Researcher: This site on an HPt domain-containing protein from Nitrospina is mostly helical, mixing greasy side chains with polar groups. How does a nanobody cover the former without stranding the latter away from water?

The target is: MNQPNPSPEKIPVLIPKELSPLIPGYLDDRRQDVERMRAFLEQNDFATLKNLAHMIKGSGASYGFEELSYLGEVLETAADNEPEKIKPTLERMVRYLDNVEIEYV

The starting nanobody is: QVQLVESGGGLVQPGGSLRLSCAASGFTLSYYLMSWVRQAPGEGFEWVSSIALNGRTVDGDSAKGRFTTSRDDAKNTLYLQMSNLQPEDTGVYYCATGPFVGEKNENSSWGQGTQVTVSS

Modelled complex:
Amino acid sequence: MNQPNPSPEKIPVLIPKELSPLIPGYLDDRRQDVERMRAFLEQNDFATLKNLAHMIKGSGASYGFEELSYLGEVLETAADNEPEKIKPTLERMVRYLDNVEIEYV
Amino acid sequence: QVQLVESGGGLVQPGGSLRLSCAASGFTLSYYLMSWVRQAPGEGFEWVSSIALNGRTVDGDSAKGRFTTSRDDAKNTLYLQMSNLQPEDTGVYYCATGPFVGEKNENSSWGQGTQVTVSS
Repeated sequence: MNQPNPSPEKIPVLIPKELSPLIPGYLDDRRQDVERMRAFLEQNDFATLKNLAHMIKGSGASYGFEELSYLGEVLETAADNEPEKIKPTLERMVRYLDNVEIEYV
Repeated sequence: QVQLVESGGGLVQPGGSLRLSCAASGFTLSYYLMSWVRQAPGEGFEWVSSIALNGRTVDGDSAKGRFTTSRDDAKNTLYLQMSNLQPEDTGVYYCATGPFVGEKNENSSWGQGTQVTVSS
């Protein structure tokens, strides 16, 4: 049976329990990065925004947060070509961060 | 392309020390959760340690108190400093991207491994 993605209010993520000490800090840093990117967008500092998006793209999946890597890629591309996509994508990233529900396994 | 190359293994007597290196190319190593994993002869893989983007480490039971994981971002290289080695530490040591959960992760890149042999 094919299930759709979880609802936007609950996004389950399975992470090895041995990594649990690392996860709160990782997520807190990503929340700060969203706020930094909002500021860079207001300043039209697309180069700095792109670099931060590139880091999020590279790191998300390695922690089990596949959606973060996807959103990072969208932001990285948008910084070059589609600045109108940046703000909606940042909103989606905030909703993801607010709604992830981690199960340590 | 993405590559991880381990080195620094060898033959050492019990109580000895080794420093393993993992040179990364094709990506920025400090952007990833990185792990050391080992495999003793005839056995499955055992997680040794992981290092996060911010440099914080978590160690498996076999590593606590004896092994230190670190990273040199300028050289794009991961290290495992091993001390007080015992015969039970004999095996092939790998570095890999991402967490290790006892089997291959779809998003993991692995090196070829470096042999550590602890023998009298």

Modeller: All structures and outcomes here are computed, not measured. Numbering runs sequentially along each chain, without an antibody scheme. The binder's CDR1 lies against the target's His54, Met55, Gly58 and Ser62, CDR2 covers Pro21, Leu22 and Tyr63, and CDR3 reaches Pro16 and Leu19.

Researcher: What about Y31D? The binder's Tyr31 rests on the target's His54 and Met55.

Modeller: It ranks lower than the start, with no reliable pose. Losing the ring's broad surface may be the cost.

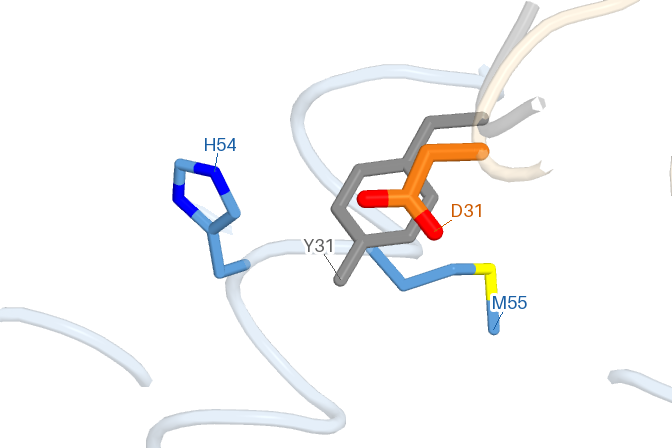
Y31D beside the target's His54 and Met55, with the old side chain gray, the new one orange and target residues blue. Each close-up shows one of several predicted models, with close polar atoms joined by dashes; the text counts only contacts that most of the models share.

Researcher: And S50K/N107L? Ser50 in CDR2 grazes the target's Leu19, and Asn107 in CDR3 grazes its Glu66.

Modeller: The calculation disfavors the pair. No convincing pose emerges, and the two effects cannot be separated.

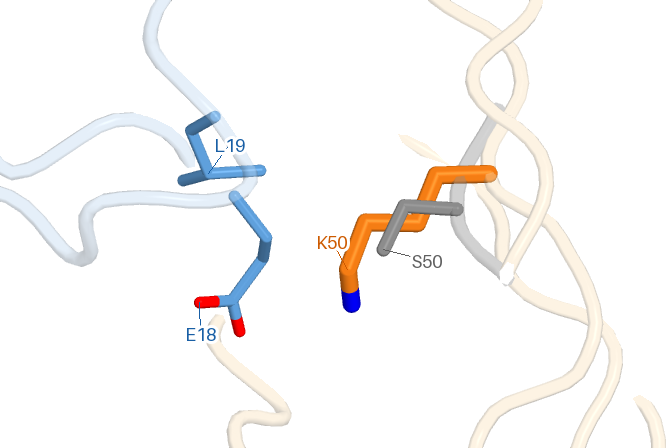
S50K near the target's Glu18 and Leu19.

Researcher: Suppose Y31D returns as Y31D/P99I. Pro99 in CDR3 sits on the target's Pro16 and Leu19.

Modeller: The modelled interaction gets much stronger, making this candidate the incumbent. Ile99 keeps both contacts, adds the target's Tyr63 and forms a backbone-to-backbone hydrogen bond with Ser62. Asp31 touches Met55 and makes a similar bond with Ser59. Since Y31D alone ranks lower, P99I appears to make the difference, perhaps by supplying a branched hydrophobe and the backbone NH that proline lacks.

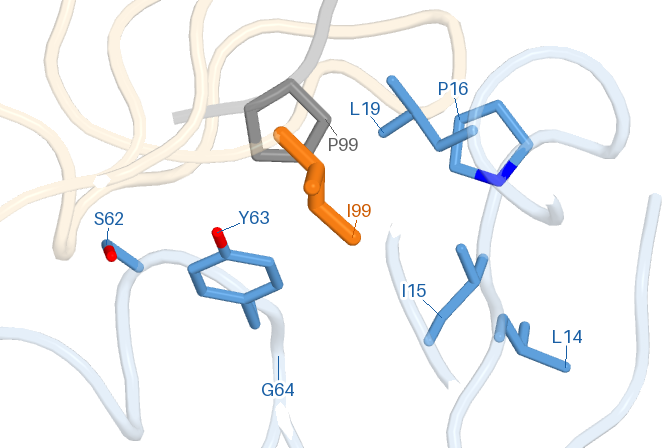
P99I among the target's Pro16, Leu19, Ser62 and Tyr63.

Researcher: How does V58T fare? Val58 in CDR2 now lies against the target's Leu19 and Leu22.

Modeller: Predicted affinity falls sharply. Thr58 still meets both leucines and adds Glu18, but Asp31 loses its bond to the target's Ser59. The shape hardly changes, so a hydroxyl on a greasy patch is the likely problem.

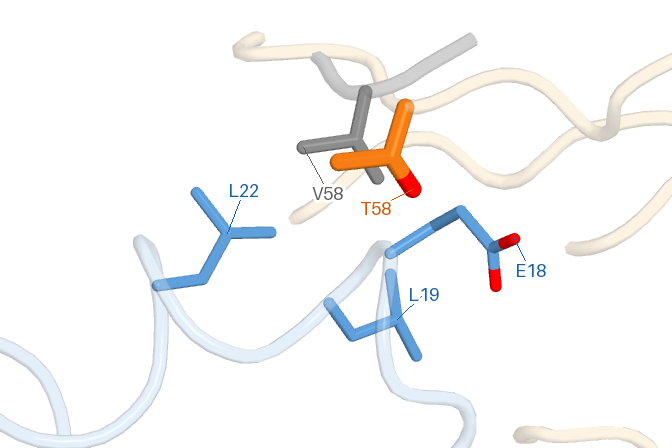
V58T with the target's Glu18, Leu19 and Leu22.

Researcher: Take Y32R/L33M in CDR1. Tyr32 covers the target's Gly58 and Ser62, while Leu33 contacts Ser62 and Tyr63, its backbone hydrogen-bonding to Ser62.

Modeller: That ranks lower. Met33 keeps those contacts and adds the target's Leu19, but Arg32 leaves Gly58, and the binder's Asp31 and Ala52 lose Met55 and Leu22, respectively. A flat ring may suit the exposed backbone at glycine better, though either substitution could be responsible.

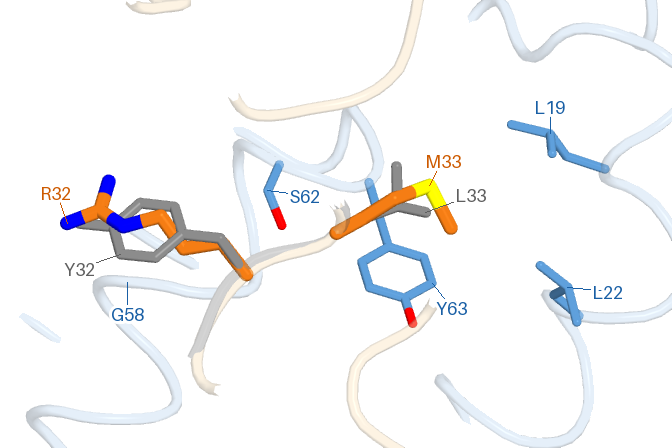
Y32R/L33M with the target's Leu19, Gly58, Ser62 and Tyr63.

Researcher: What of F100L? Phe100 in CDR3 only brushes the target's Pro16.

Modeller: It is predicted to be very damaging. Leu100 has no lasting target contact, and neighbouring contacts shuffle slightly. That hardly explains the loss; perhaps the ring supports the loop's shape.

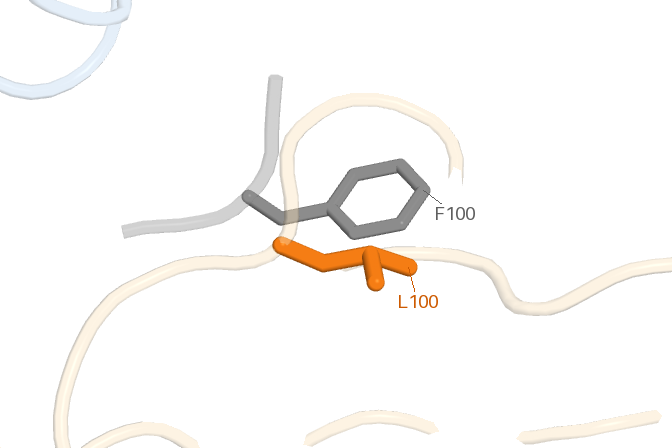
F100L, with no target residue close enough to draw.

Researcher: And L33V/F100V, changing both the leucine on the target's Ser62 and Tyr63 and the ring near Pro16?

Modeller: It ranks far lower, without a dependable pose. Both side chains shrink, and neither can be singled out.

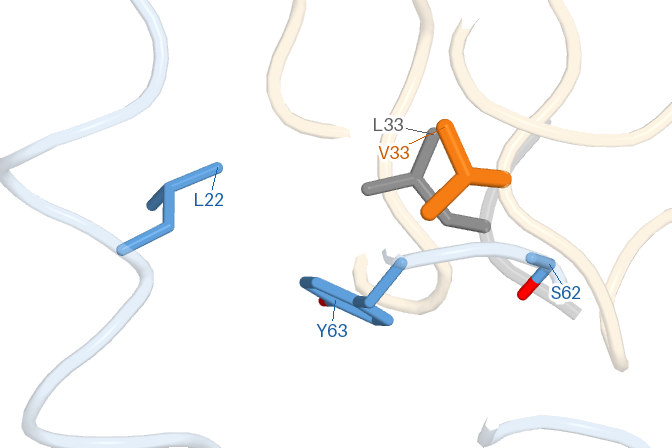
L33V near the target's Leu22, Ser62 and Tyr63.

Researcher: What does G98Y do? Gly98 in CDR3 just reaches the target's Ser62.

Modeller: The calculation strongly disfavors it and settles on no clear pose. There may be no room for a ring, or the loop may need glycine's backbone freedom.

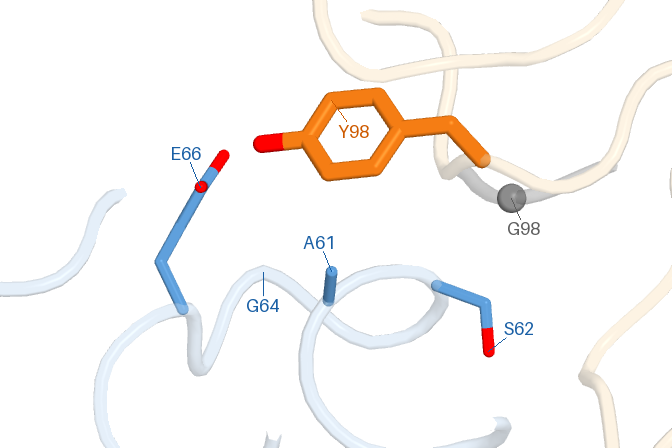
G98Y near the target's Ala61, Ser62, Gly64 and Glu66.

Researcher: Consider L33S, at the leucine touching the target's Ser62 and Tyr63.

Modeller: The modelled interaction gets much weaker, and the pose is uncertain. Small, polar serine presumably leaves the target's aromatic ring poorly covered.

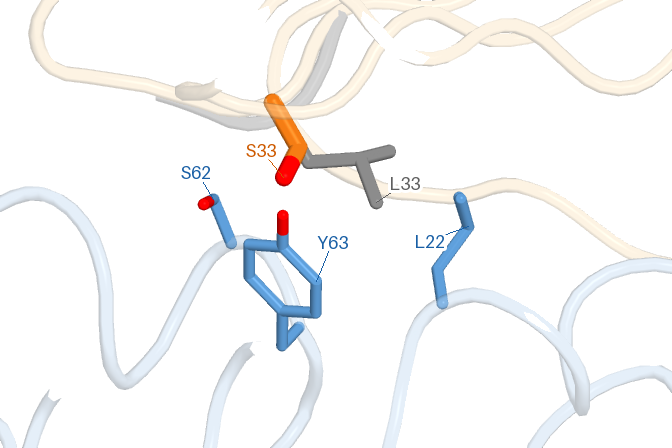
L33S laid onto the incumbent's pose, with the target's Leu22, Ser62 and Tyr63.

Researcher: And L33D, putting a charge where leucine meets those same residues?

Modeller: Predicted affinity drops steeply. Asp33 touches and hydrogen-bonds to the target's Tyr63, but the pose shifts. Its own bond to Ser62 goes, as do Asp31's bond to Ser59 and Tyr32's contacts. One new hydrogen bond apparently cannot pay for unseating CDR1.

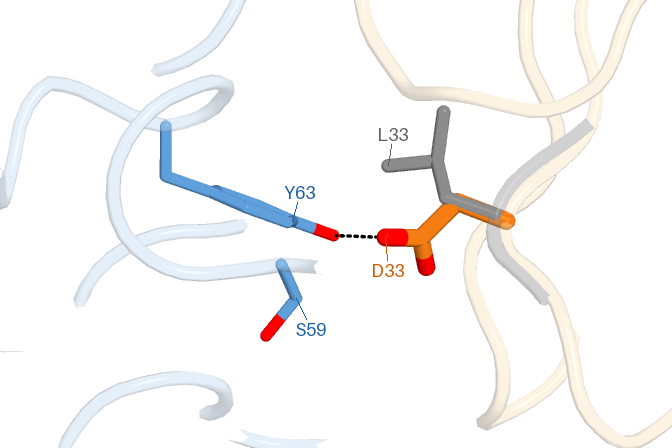
L33D with the target's Ser59 and Tyr63, the old binder laid onto the new pose.

Researcher: How about L33I, placing leucine's isomer against the target's Ser62 and Tyr63?

Modeller: It ranks far lower too. Ile33 retains leucine's contacts, yet the binder's Leu53 loses its backbone hydrogen bond to Tyr63. Branching nearer the backbone may disturb the fit, suggesting that shape matters alongside hydrophobicity.

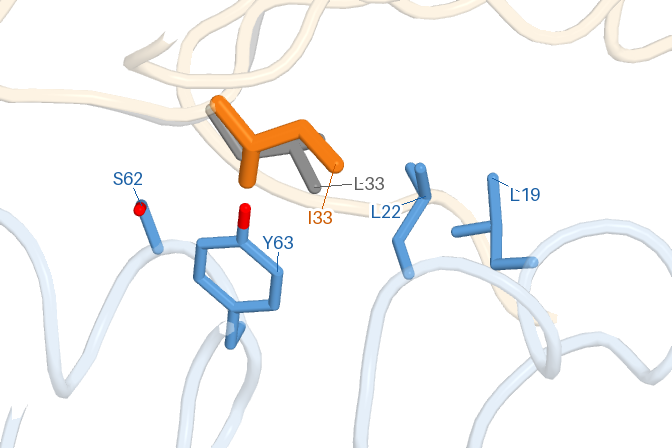
L33I with the target's Leu19, Leu22, Ser62 and Tyr63.

Researcher: What happens with V101T? Val101 in CDR3 leans on the target's Pro16.

Modeller: This is predicted to be advantageous, and it joins Y31D/P99I in the new incumbent. Thr101 makes no persistent target contact, so the contacts do not explain the gain. A hydroxyl may simply suit a position open to water.

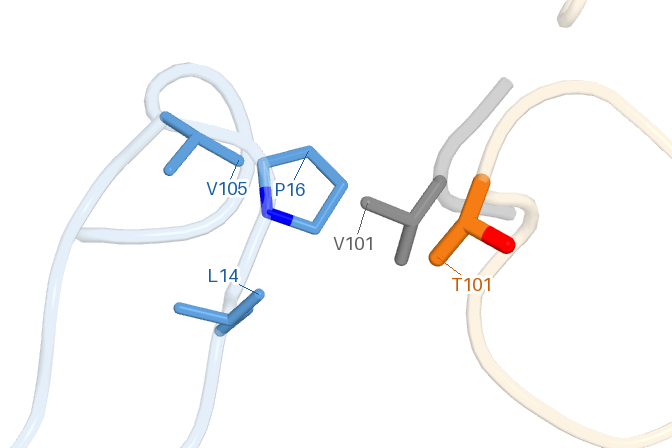
V101T near the target's Leu14, Pro16 and Val105.

Researcher: And D31L? Asp31 touches the target's Met55 and bonds backbone to backbone with Ser59.

Modeller: The modelled interaction gets weaker. Leu31 preserves both contacts, leaving the cause unclear, but extra hydrophobic surface evidently brings no benefit here.

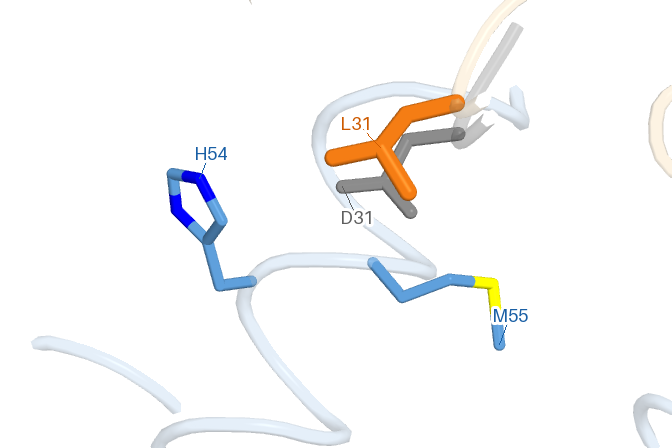
D31L beside the target's His54 and Met55.

Researcher: Take L53D/R56I in CDR2. Leu53 contacts the target's Tyr26, Met55, Ser59 and Tyr63, with a backbone bond to Tyr63. Arg56 lies over Pro21 and Leu22, hydrogen-bonding to Pro21's backbone.

Modeller: The pair is heavily disfavored by the calculation. Asp53 has only a hydrogen bond to Tyr63, and Ile56 touches only Leu22. Charge in a largely nonpolar hollow and the loss of arginine's donor could both contribute.

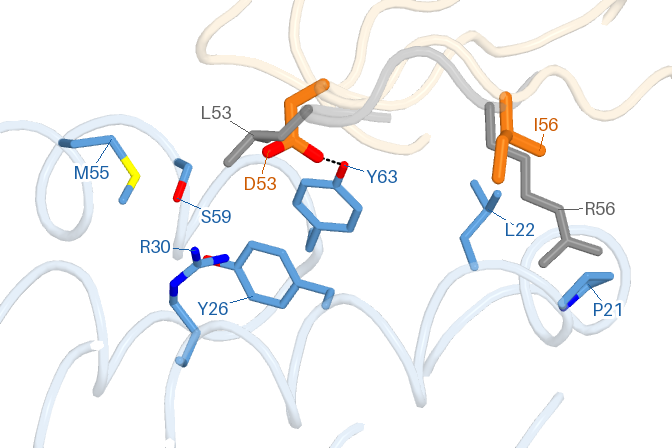
L53D/R56I with the target's Pro21, Leu22, Tyr26, Met55, Ser59 and Tyr63.

Researcher: What about V58A/N107D? In this incumbent, Val58 spans the target's Leu19, Pro21 and Leu22, and Asn107 hydrogen-bonds to its Glu66.

Modeller: Predicted affinity falls. Ala58 reaches only Leu22, the binder's Arg56 stops resting on Pro21 and Leu22, and Asp107 loses Glu66. Reduced coverage and repulsion between acids are both plausible causes.

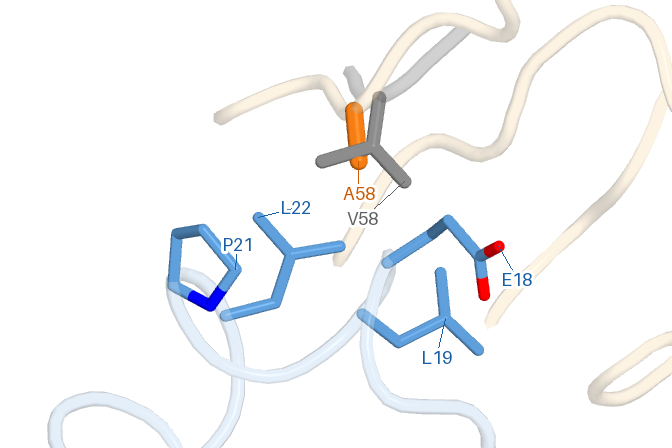
V58A with the target's Leu19, Pro21 and Leu22.

Researcher: And R56E/N107P? Arg56 bonds to the target's Pro21 and covers it and Leu22; Asn107 bonds to Glu66.

Modeller: This candidate ranks lower. Glu56 retains only Leu22, and Pro107 has no stable target contact. Neither new side chain can donate the lost hydrogen bonds, which may explain the result, though their shares are unknown.

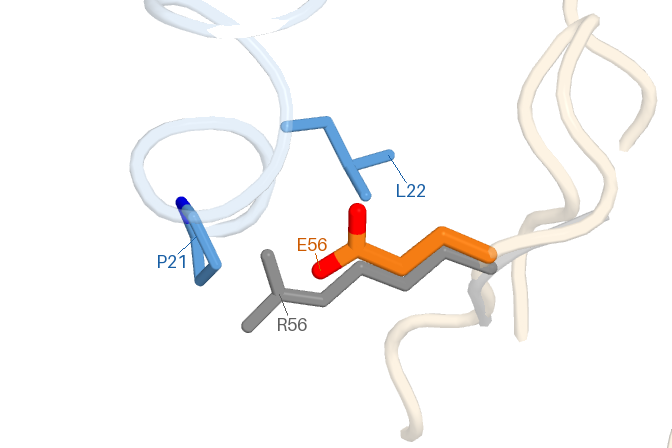
R56E beside the target's Pro21 and Leu22.

Researcher: Which design comes out best overall?

Modeller: Y31D/P99I/V101T, which ranks far higher than the start and has a confidently predicted interface.

Its sequence is: QVQLVESGGGLVQPGGSLRLSCAASGFTLSDYLMSWVRQAPGEGFEWVSSIALNGRTVDGDSAKGRFTTSRDDAKNTLYLQMSNLQPEDTGVYYCATGIFTGEKNENSSWGQGTQVTVSS

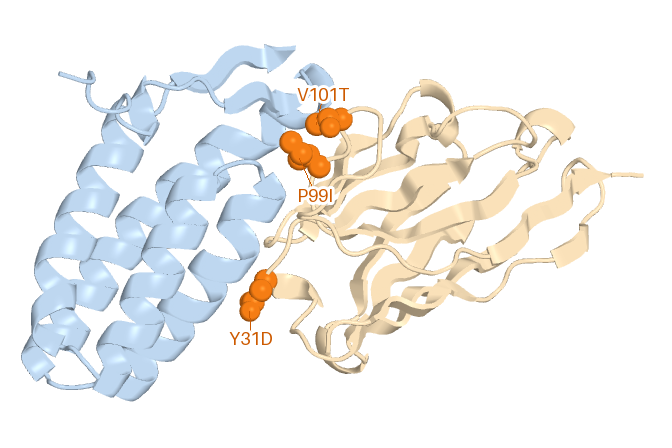
The final complex, with the target pale blue, the binder pale orange and side chains differing from the start as orange spheres.

Researcher: So what does this target want from a binder?

Modeller: The predictions favor well-fitted hydrophobes over the target's Leu19, Leu22 and Tyr63: the binder's Leu33, Val58, Ile99 and probably Leu53. Backbone hydrogen bonds from binder positions 31, 33, 53 and 99 tie this core to the target's Ser59, Ser62 and Tyr63. In CDR3, they favor keeping Gly98 and Phe100, with threonine over valine at 101. Aspartate beats leucine at 31. Tyr32 and the donors Arg56 and Asn107 look worth retaining, although that evidence comes only from paired substitutions. The predictions argue against polar groups at 33 or 58, bulk at 98, and assuming that similar hydrophobes are interchangeable.